# Fitting a minibinder to the helical face of a DUF3806 protein

The surface covered by this 89-residue minibinder was mostly helical, with aromatic and aliphatic side chains lying among polar and acidic ones, plus a little strand and loop. It belonged to a DUF3806 domain-containing protein from Alteromonadaceae. All structures and binding outcomes here were computed, and none was checked by experiment.

Target sequence: MESIQTLMEESAQDAVNYANENYEVVLDYSFDSVKSADAIVQLLSDTVIDDQTMFTLSYIFGAYLGEVYRREREGEWLYVEATDSEPPQTFFKHGEKTFALPSKVYHVLNGSSDETLTEYMWKLFDSSQTH

Starting binder: QEEVVEELWEIIKEVVEENGEEDEEEDDEIFRRFMRGQIRTMLRIAEEQGLDPEEFVESFKDEVEENPHGKSFADLFHLLLRIVLRASR

This is the structural model for those sequences.
Amino acid sequence: MESIQTLMEESAQDAVNYANENYEVVLDYSFDSVKSADAIVQLLSDTVIDDQTMFTLSYIFGAYLGEVYRREREGEWLYVEATDSEPPQTFFKHGEKTFALPSKVYHVLNGSSDETLTEYMWKLFDSSQTH
Amino acid sequence: QEEVVEELWEIIKEVVEENGEEDEEEDDEIFRRFMRGQIRTMLRIAEEQGLDPEEFVESFKDEVEENPHGKSFADLFHLLLRIVLRASR
């Protein structure tokens, strides 16, 4: 799965570039930077976003969050092909747990999430605390 | 290789328009840069695994033909991913 890792790493860099170019925010892959990414996504959620931009933002910021997590806890990206009943999905996998990070960003962007990205990621980090 | 990136991008746009997906405006700059960058990297990866750019394009056309309706940009992106990941097996 080296190919999906490379593609997701590039997607995360796209979020870094976007944040810098449009908000003068530096995303440095630190745990604290999740708050910065969350702030950008919250600002965007108050705007009208077309489907193409929604897909892009969800994917690049989802990739960014996974790369932040991977640097702290390890993990890998997993692509799951579509089935007759399920759409294709890109998951971040840590141990036996899978995180639908692009989908979570999508729901925050469209106002359907009951938590912020910061709250969500803190739960993921807390549940995977290493000794 | 940039010629193939452009060809794939144009096919994606044509398919989305033909399937009635609403694209009221010109493509957003962030979306276009993202898609073209991903396509470029997918082509490079696929070529390293022995799938040359023309074979990649043919495979993509075959995938699209098997599903001629209801193709969004996201759906087509996932078809591209399928091809590159199969080449990497």

The binder met this surface with its second and fourth helices and one loop. Each candidate added mutations to the baseline, meaning the best design so far, and was compared with it.

## The loop and the start of helix 2

D28->H + I30->L was predicted to improve binding. In the binder's loop, D28 had hydrogen-bonded to target T53 but placed a negative charge near target D50. Histidine removed that pairing, hydrogen-bonded to target D50 and Q52, and rested against Q52. On helix 2, L30 kept isoleucine's contacts with target Y18 and T56 and also reached L57. Less repulsion and fuller packing could both have helped. The pair became part of the baseline.

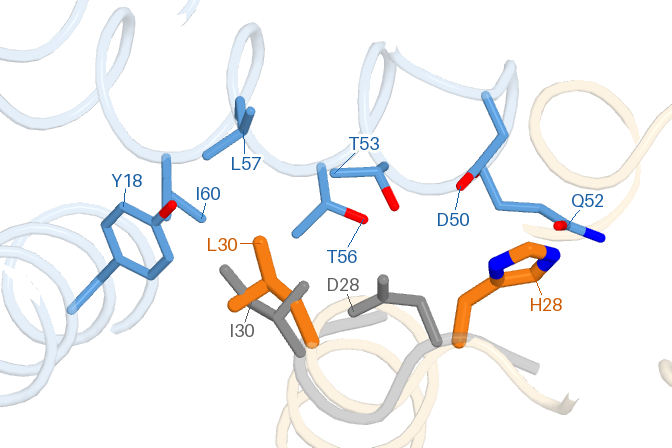
D28->H + I30->L, with old side chains in gray, new ones in orange and target residues, including Y18, D50, Q52 and L57, in blue. The close-ups each come from a single predicted structure, whose polar contacts are dashed; only those that persist from model to model count as bonds in the text.

## The inner faces of helices 2 and 4

Q38->L + H78->V was predicted to impair binding severely. Q38 on binder helix 2 had hydrogen-bonded to target S11, while H78 on helix 4 lay against target Y79 and P88. Leucine cannot make that side-chain bond, and valine has less reach than histidine. However, the candidate could not be placed reliably on the target, so the cause stayed uncertain.

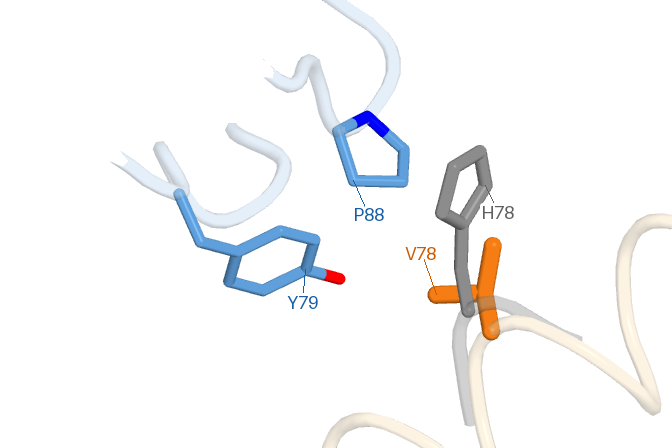
Binder H78->V beside target Y79 and P88.

F77->W + H78->I, both on helix 4, also brought a large predicted impairment. Tryptophan touched the same target residues as phenylalanine, F55 and Y59, so its extra bulk found no new partner. Isoleucine kept target P88 but lost Y79, and binder I45 and L85 lost contacts along the target's first helix. The new shapes may have disturbed how the binder sat.

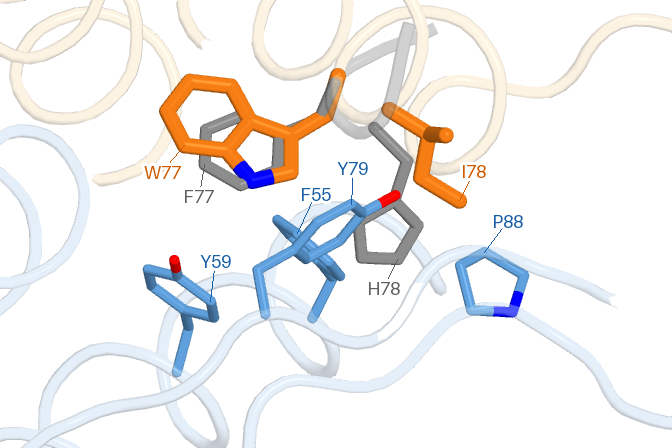
Binder F77->W + H78->I among target F55, Y59, Y79 and P88.

With Q38->S + L81->M, predicted binding hardly changed. The short serine gave up the bond to target S11 and only grazed L7. On helix 4, flexible M81 retained target Y79 and extended to I4 and L7, while binder M42 and I45 both lost touch with target L7. Gains and losses may have cancelled, and the baseline stood.

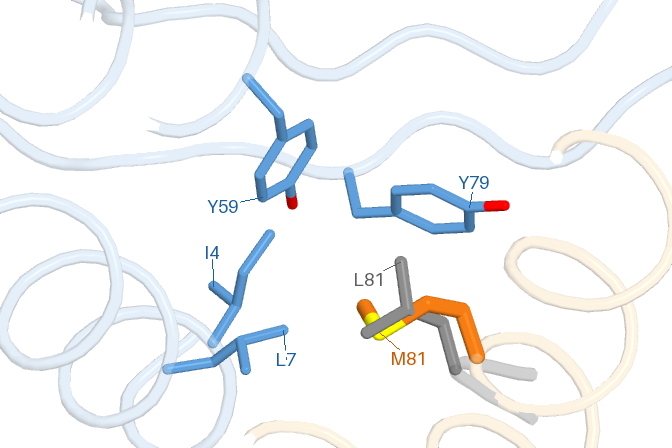
Binder L81->M with target I4, L7, Y59 and Y79.

Q38->L + A74->M was predicted to impair binding sharply. Leucine exchanged the hydrogen bond to target S11 for nonpolar contact with L7, and methionine on helix 4 met target F55, as alanine had. Both candidates carrying L38 had now fared poorly, suggesting that a greasy side chain suited this polar neighborhood badly, though each had a second mutation that could have been responsible.

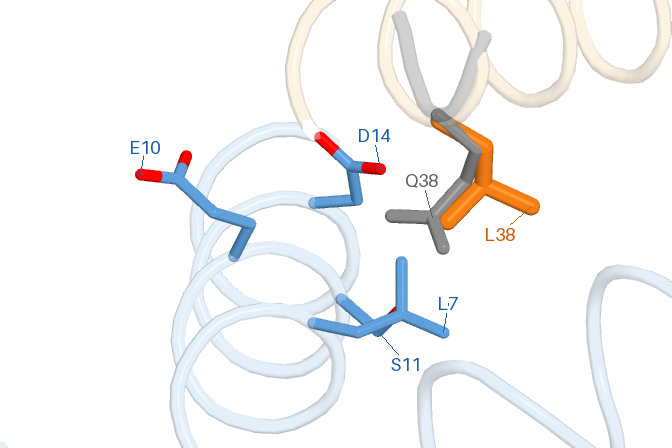
Binder Q38->L near target L7, E10, S11 and D14.

For M42->F + F73->Y, the prediction was again greatly impaired binding. M42 on binder helix 2 had leaned on target L7, and F73 on helix 4 on target D51, Q52 and F55. A rigid ring in place of methionine, or an added hydroxyl, might have been hard to accommodate, but no dependable model of the complex emerged to support either idea.

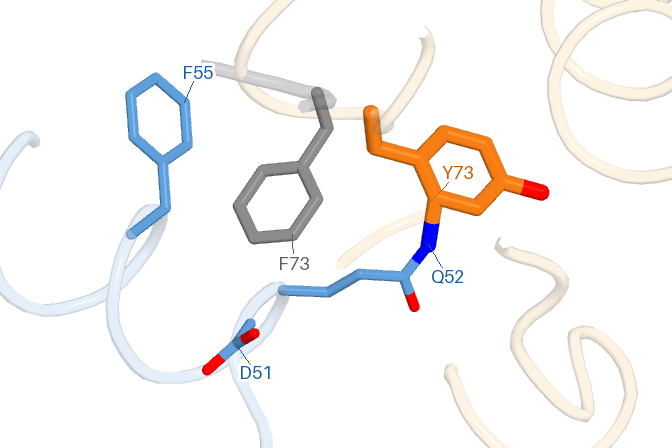
Binder F73->Y next to target D51, Q52 and F55.

Q38->R + A74->I was predicted to improve binding. In place of glutamine's bond to target S11, arginine lay along target E10 and formed salt bridges with E10 and D14. Those acids sat one helical turn apart, an arrangement well suited to a long, positively charged side chain. Isoleucine offered target F55 a larger nonpolar group, although binder F73 drew away from target D51 and F55. The salt bridges were a plausible source of the gain, but neither mutation was tested alone. Both were carried forward.

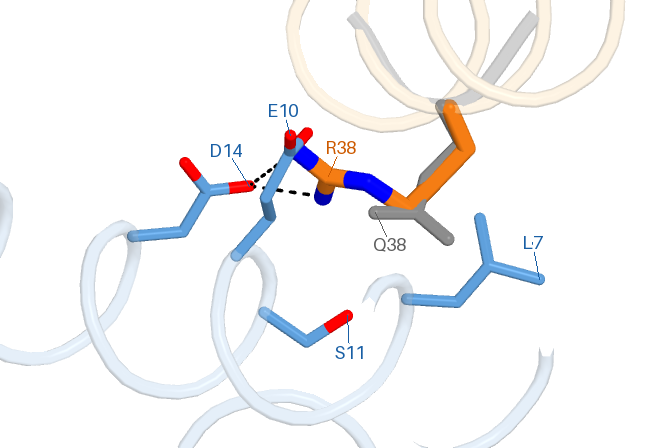
Binder Q38->R facing target L7, E10, S11 and D14.

## Beside the target's N-terminus

Q49->H + V84->F improved predicted binding as well, and both joined the baseline. Near the end of binder helix 4, valine had only brushed target S3 and L7, whereas the longer phenylalanine settled against both. Binder position 49, on helix 2, had no lasting contact with the target in either form. Filling spare room at position 84 was therefore the likelier explanation, even though binder I45 and L85 gave up contact with target S3.

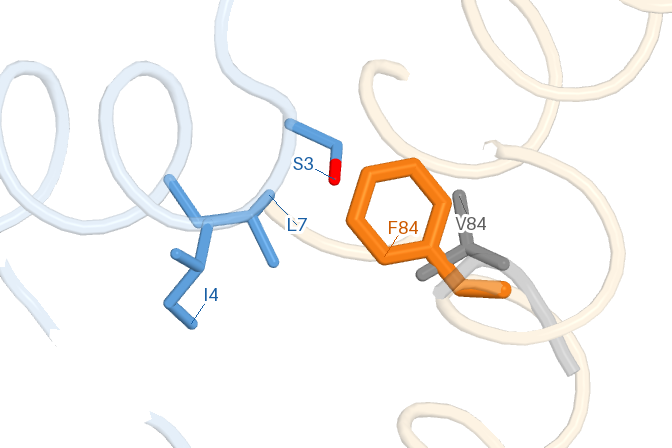
Binder V84->F alongside target S3, I4 and L7.

## The aromatic patch and the edges around it

F34->A + I74->Y was predicted to impair binding heavily. From helix 2, binder F34 had spread across target F55, T56, Y59 and I60, a largely hydrophobic patch. Alanine's methyl group scarcely reached target D14 and T56. Tyrosine kept target F55 and added both packing and a backbone hydrogen bond at P88. Uncovering the patch probably outweighed those additions, though the tyrosine could have carried its own cost.

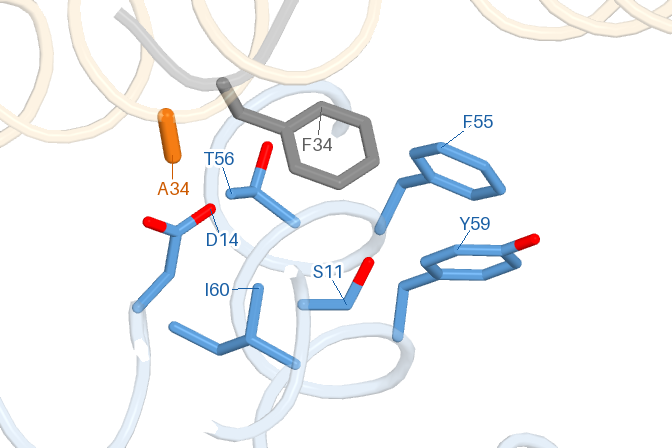
Binder F34->A with target residues including F55, T56, Y59 and I60.

D62->R + R82->V left predicted binding about level. Binder position 62, on helix 3, made no persistent target contact with either charge. On helix 4, valine replaced a salt bridge to target E81 with simple packing against it. That bridge seemed to be worth little, as is common where water competes for the charges.

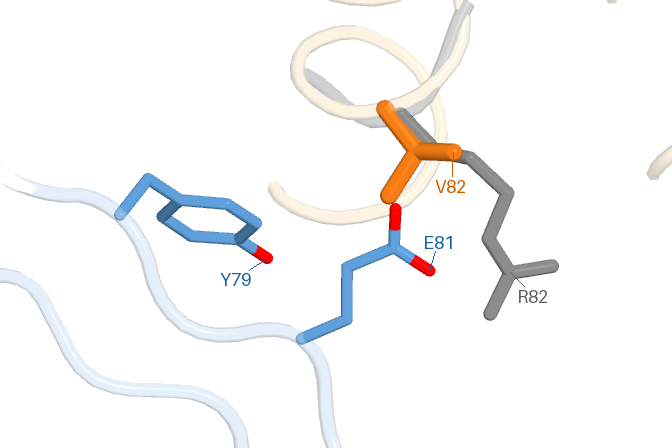
Binder R82->V beside target Y79 and E81.

A large predicted impairment followed F34->S + R82->H. Serine hydrogen-bonded to target D14 but abandoned the hydrophobic patch, and binder F77 lost contact with target Y59. Histidine still reached target E81, through a hydrogen bond. Since binder position 82 had just tolerated valine, the missing ring at 34 was the stronger suspect.

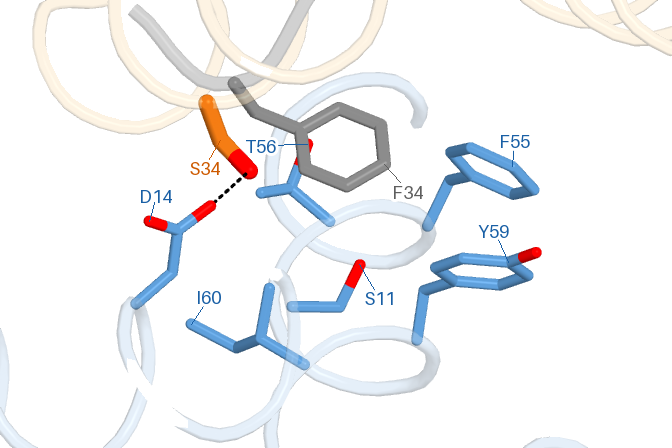
Binder F34->S near target D14, F55, T56, Y59 and I60.

T41->S + R82->V made little difference to predicted binding. On helix 2, serine preserved threonine's hydrogen bond to target E10 but, lacking the methyl group, no longer packed against L7 and E10. Valine lost the bridge to target E81 and just skimmed Y79. Both losses appeared tolerable, but the baseline was retained.

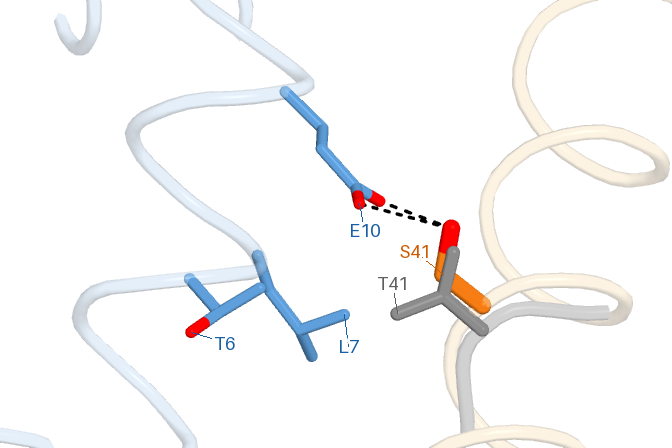
Binder T41->S with target T6, L7 and E10.

I39->L + S88->T was likewise predicted to be neutral. Neither side chain at binder position 39, on helix 2, engaged the target steadily. At the tip of helix 4, threonine turned a faint contact with target S3 into a hydrogen bond. Such a peripheral bond may merely have replaced one with water.

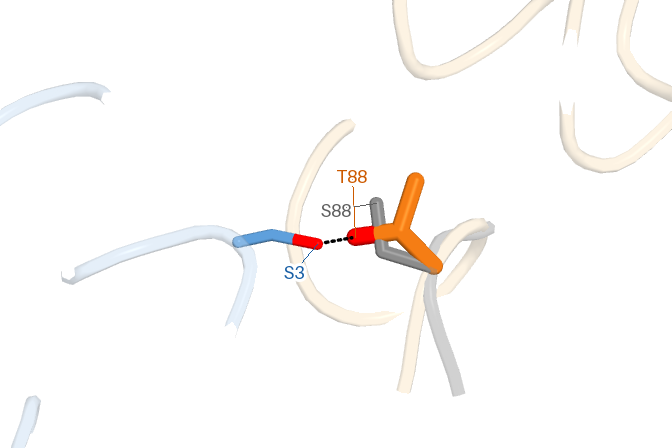
Binder S88->T next to target S3.

After I12->A + R82->V, predicted binding was essentially unchanged. Position 12 on binder helix 1 had no regular target partner before or after, and valine rested against target E81. Across different companion mutations, giving up the salt bridge from binder R82 had brought no evident penalty or benefit.

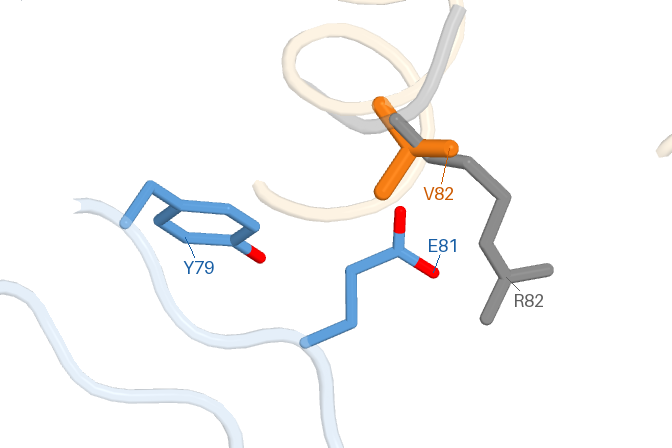
Binder R82->V shown with target Y79 and E81.

## Along helix 2

F34->S + F73->Y was predicted to impair binding greatly. It removed the ring covering target F55, T56, Y59 and I60, and added a hydroxyl to the ring beside target Q52. The modelled placement was too uncertain to reveal new contacts. Each mutation had already appeared in a much poorer candidate, so either or both could have contributed.

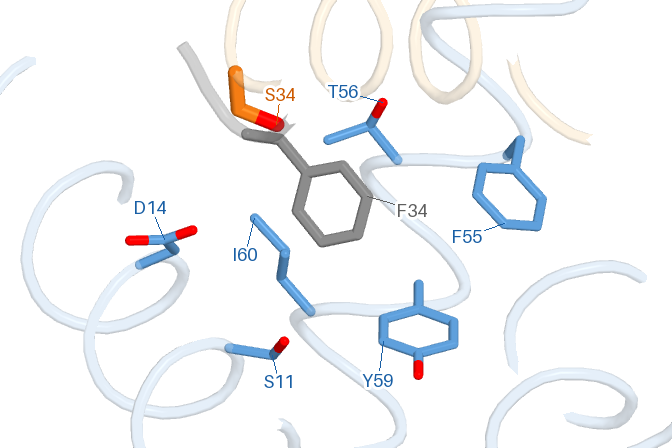
Binder F34->S, overlaid on the earlier design's pose, near target F55, T56, Y59 and I60.

F31->Q + L85->F produced no clear shift in predicted binding. Glutamine maintained contact with target Q52 and added packing and a hydrogen bond at T53, a reasonable match for those polar neighbors. On helix 4, phenylalanine kept target Y79 and reached I4. Meanwhile binder F34 lost target F55, and binder H78 stopped packing against target Y79, perhaps offsetting the gains.

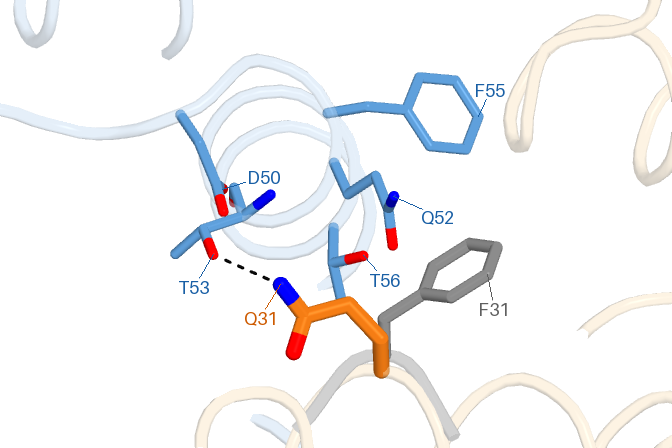
Binder F31->Q among target D50, Q52, T53, F55 and T56.

G37->R + E65->K also left predicted binding where it was. Glycine had made only glancing contact with target E10, whereas arginine formed a salt bridge with D14. Binder position 65, on helix 3, had no stable contact either way. Because binder R38 already paired with target D14, another positive charge there may have been redundant.

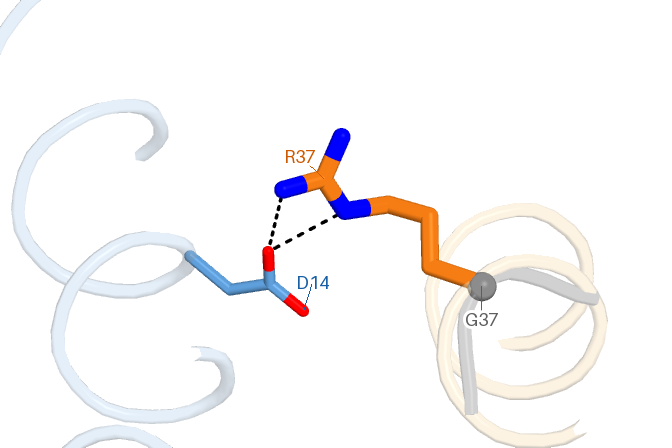
Binder G37->R beside target D14.

F34->T + R44->K was predicted to impair binding markedly. Threonine held on to target T56 but lost F55, Y59 and I60, and binder F77 again parted from target Y59. Lysine gave up only arginine's marginal contacts with target T6 and E10. The likeliest cause was once more a side chain at binder position 34 too small to cover the patch.

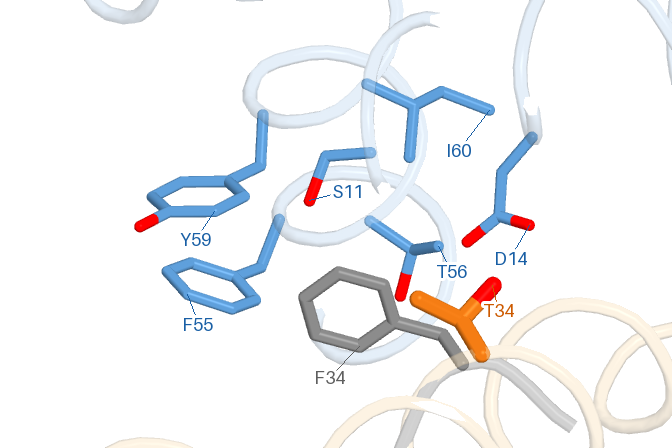
Binder F34->T with target residues including F55, T56, Y59 and I60.

## The whole interface

The best design carried D28->H + I30->L + Q38->R + Q49->H + A74->I + V84->F. It was predicted to bind far better than the starting binder, with a confidently modelled interface.

Final binder: QEEVVEELWEIIKEVVEENGEEDEEEDHELFRRFMRGRIRTMLRIAEEHGLDPEEFVESFKDEVEENPHGKSFIDLFHLLLRIFLRASR

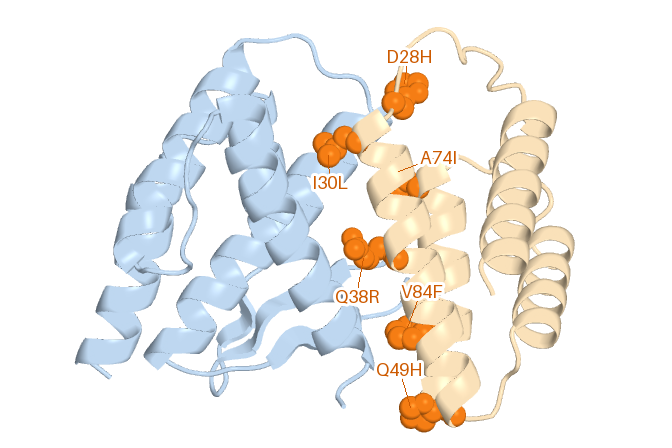
The final complex, with the target in pale blue, the binder in pale orange and side chains that differ from the start as orange spheres.

The predictions favored a hydrophobic center, with binder F34 covering target F55, T56, Y59 and I60, supported by binder I74, F77 and H78 around target F55. Nonpolar side chains with enough reach extended that coverage: binder L30 to target Y18, T56 and L57, and binder F84 to target S3 and L7. The target's acids called for complementary partners, with binder H28 hydrogen-bonding to target D50 and binder R38 bridging target E10 and D14. Binder R33 also paired with target E21, but was never varied.

The clearest thing to avoid was a small side chain at binder position 34. The predictions also disfavored candidates with binder L38, Y73 or a branched aliphatic residue replacing H78, although paired mutations left the individual blame uncertain. Binder positions 31, 41, 82 and 88 were more forgiving, and extra polar bonds from positions 31, 37 and 88 came with no clear predicted gain.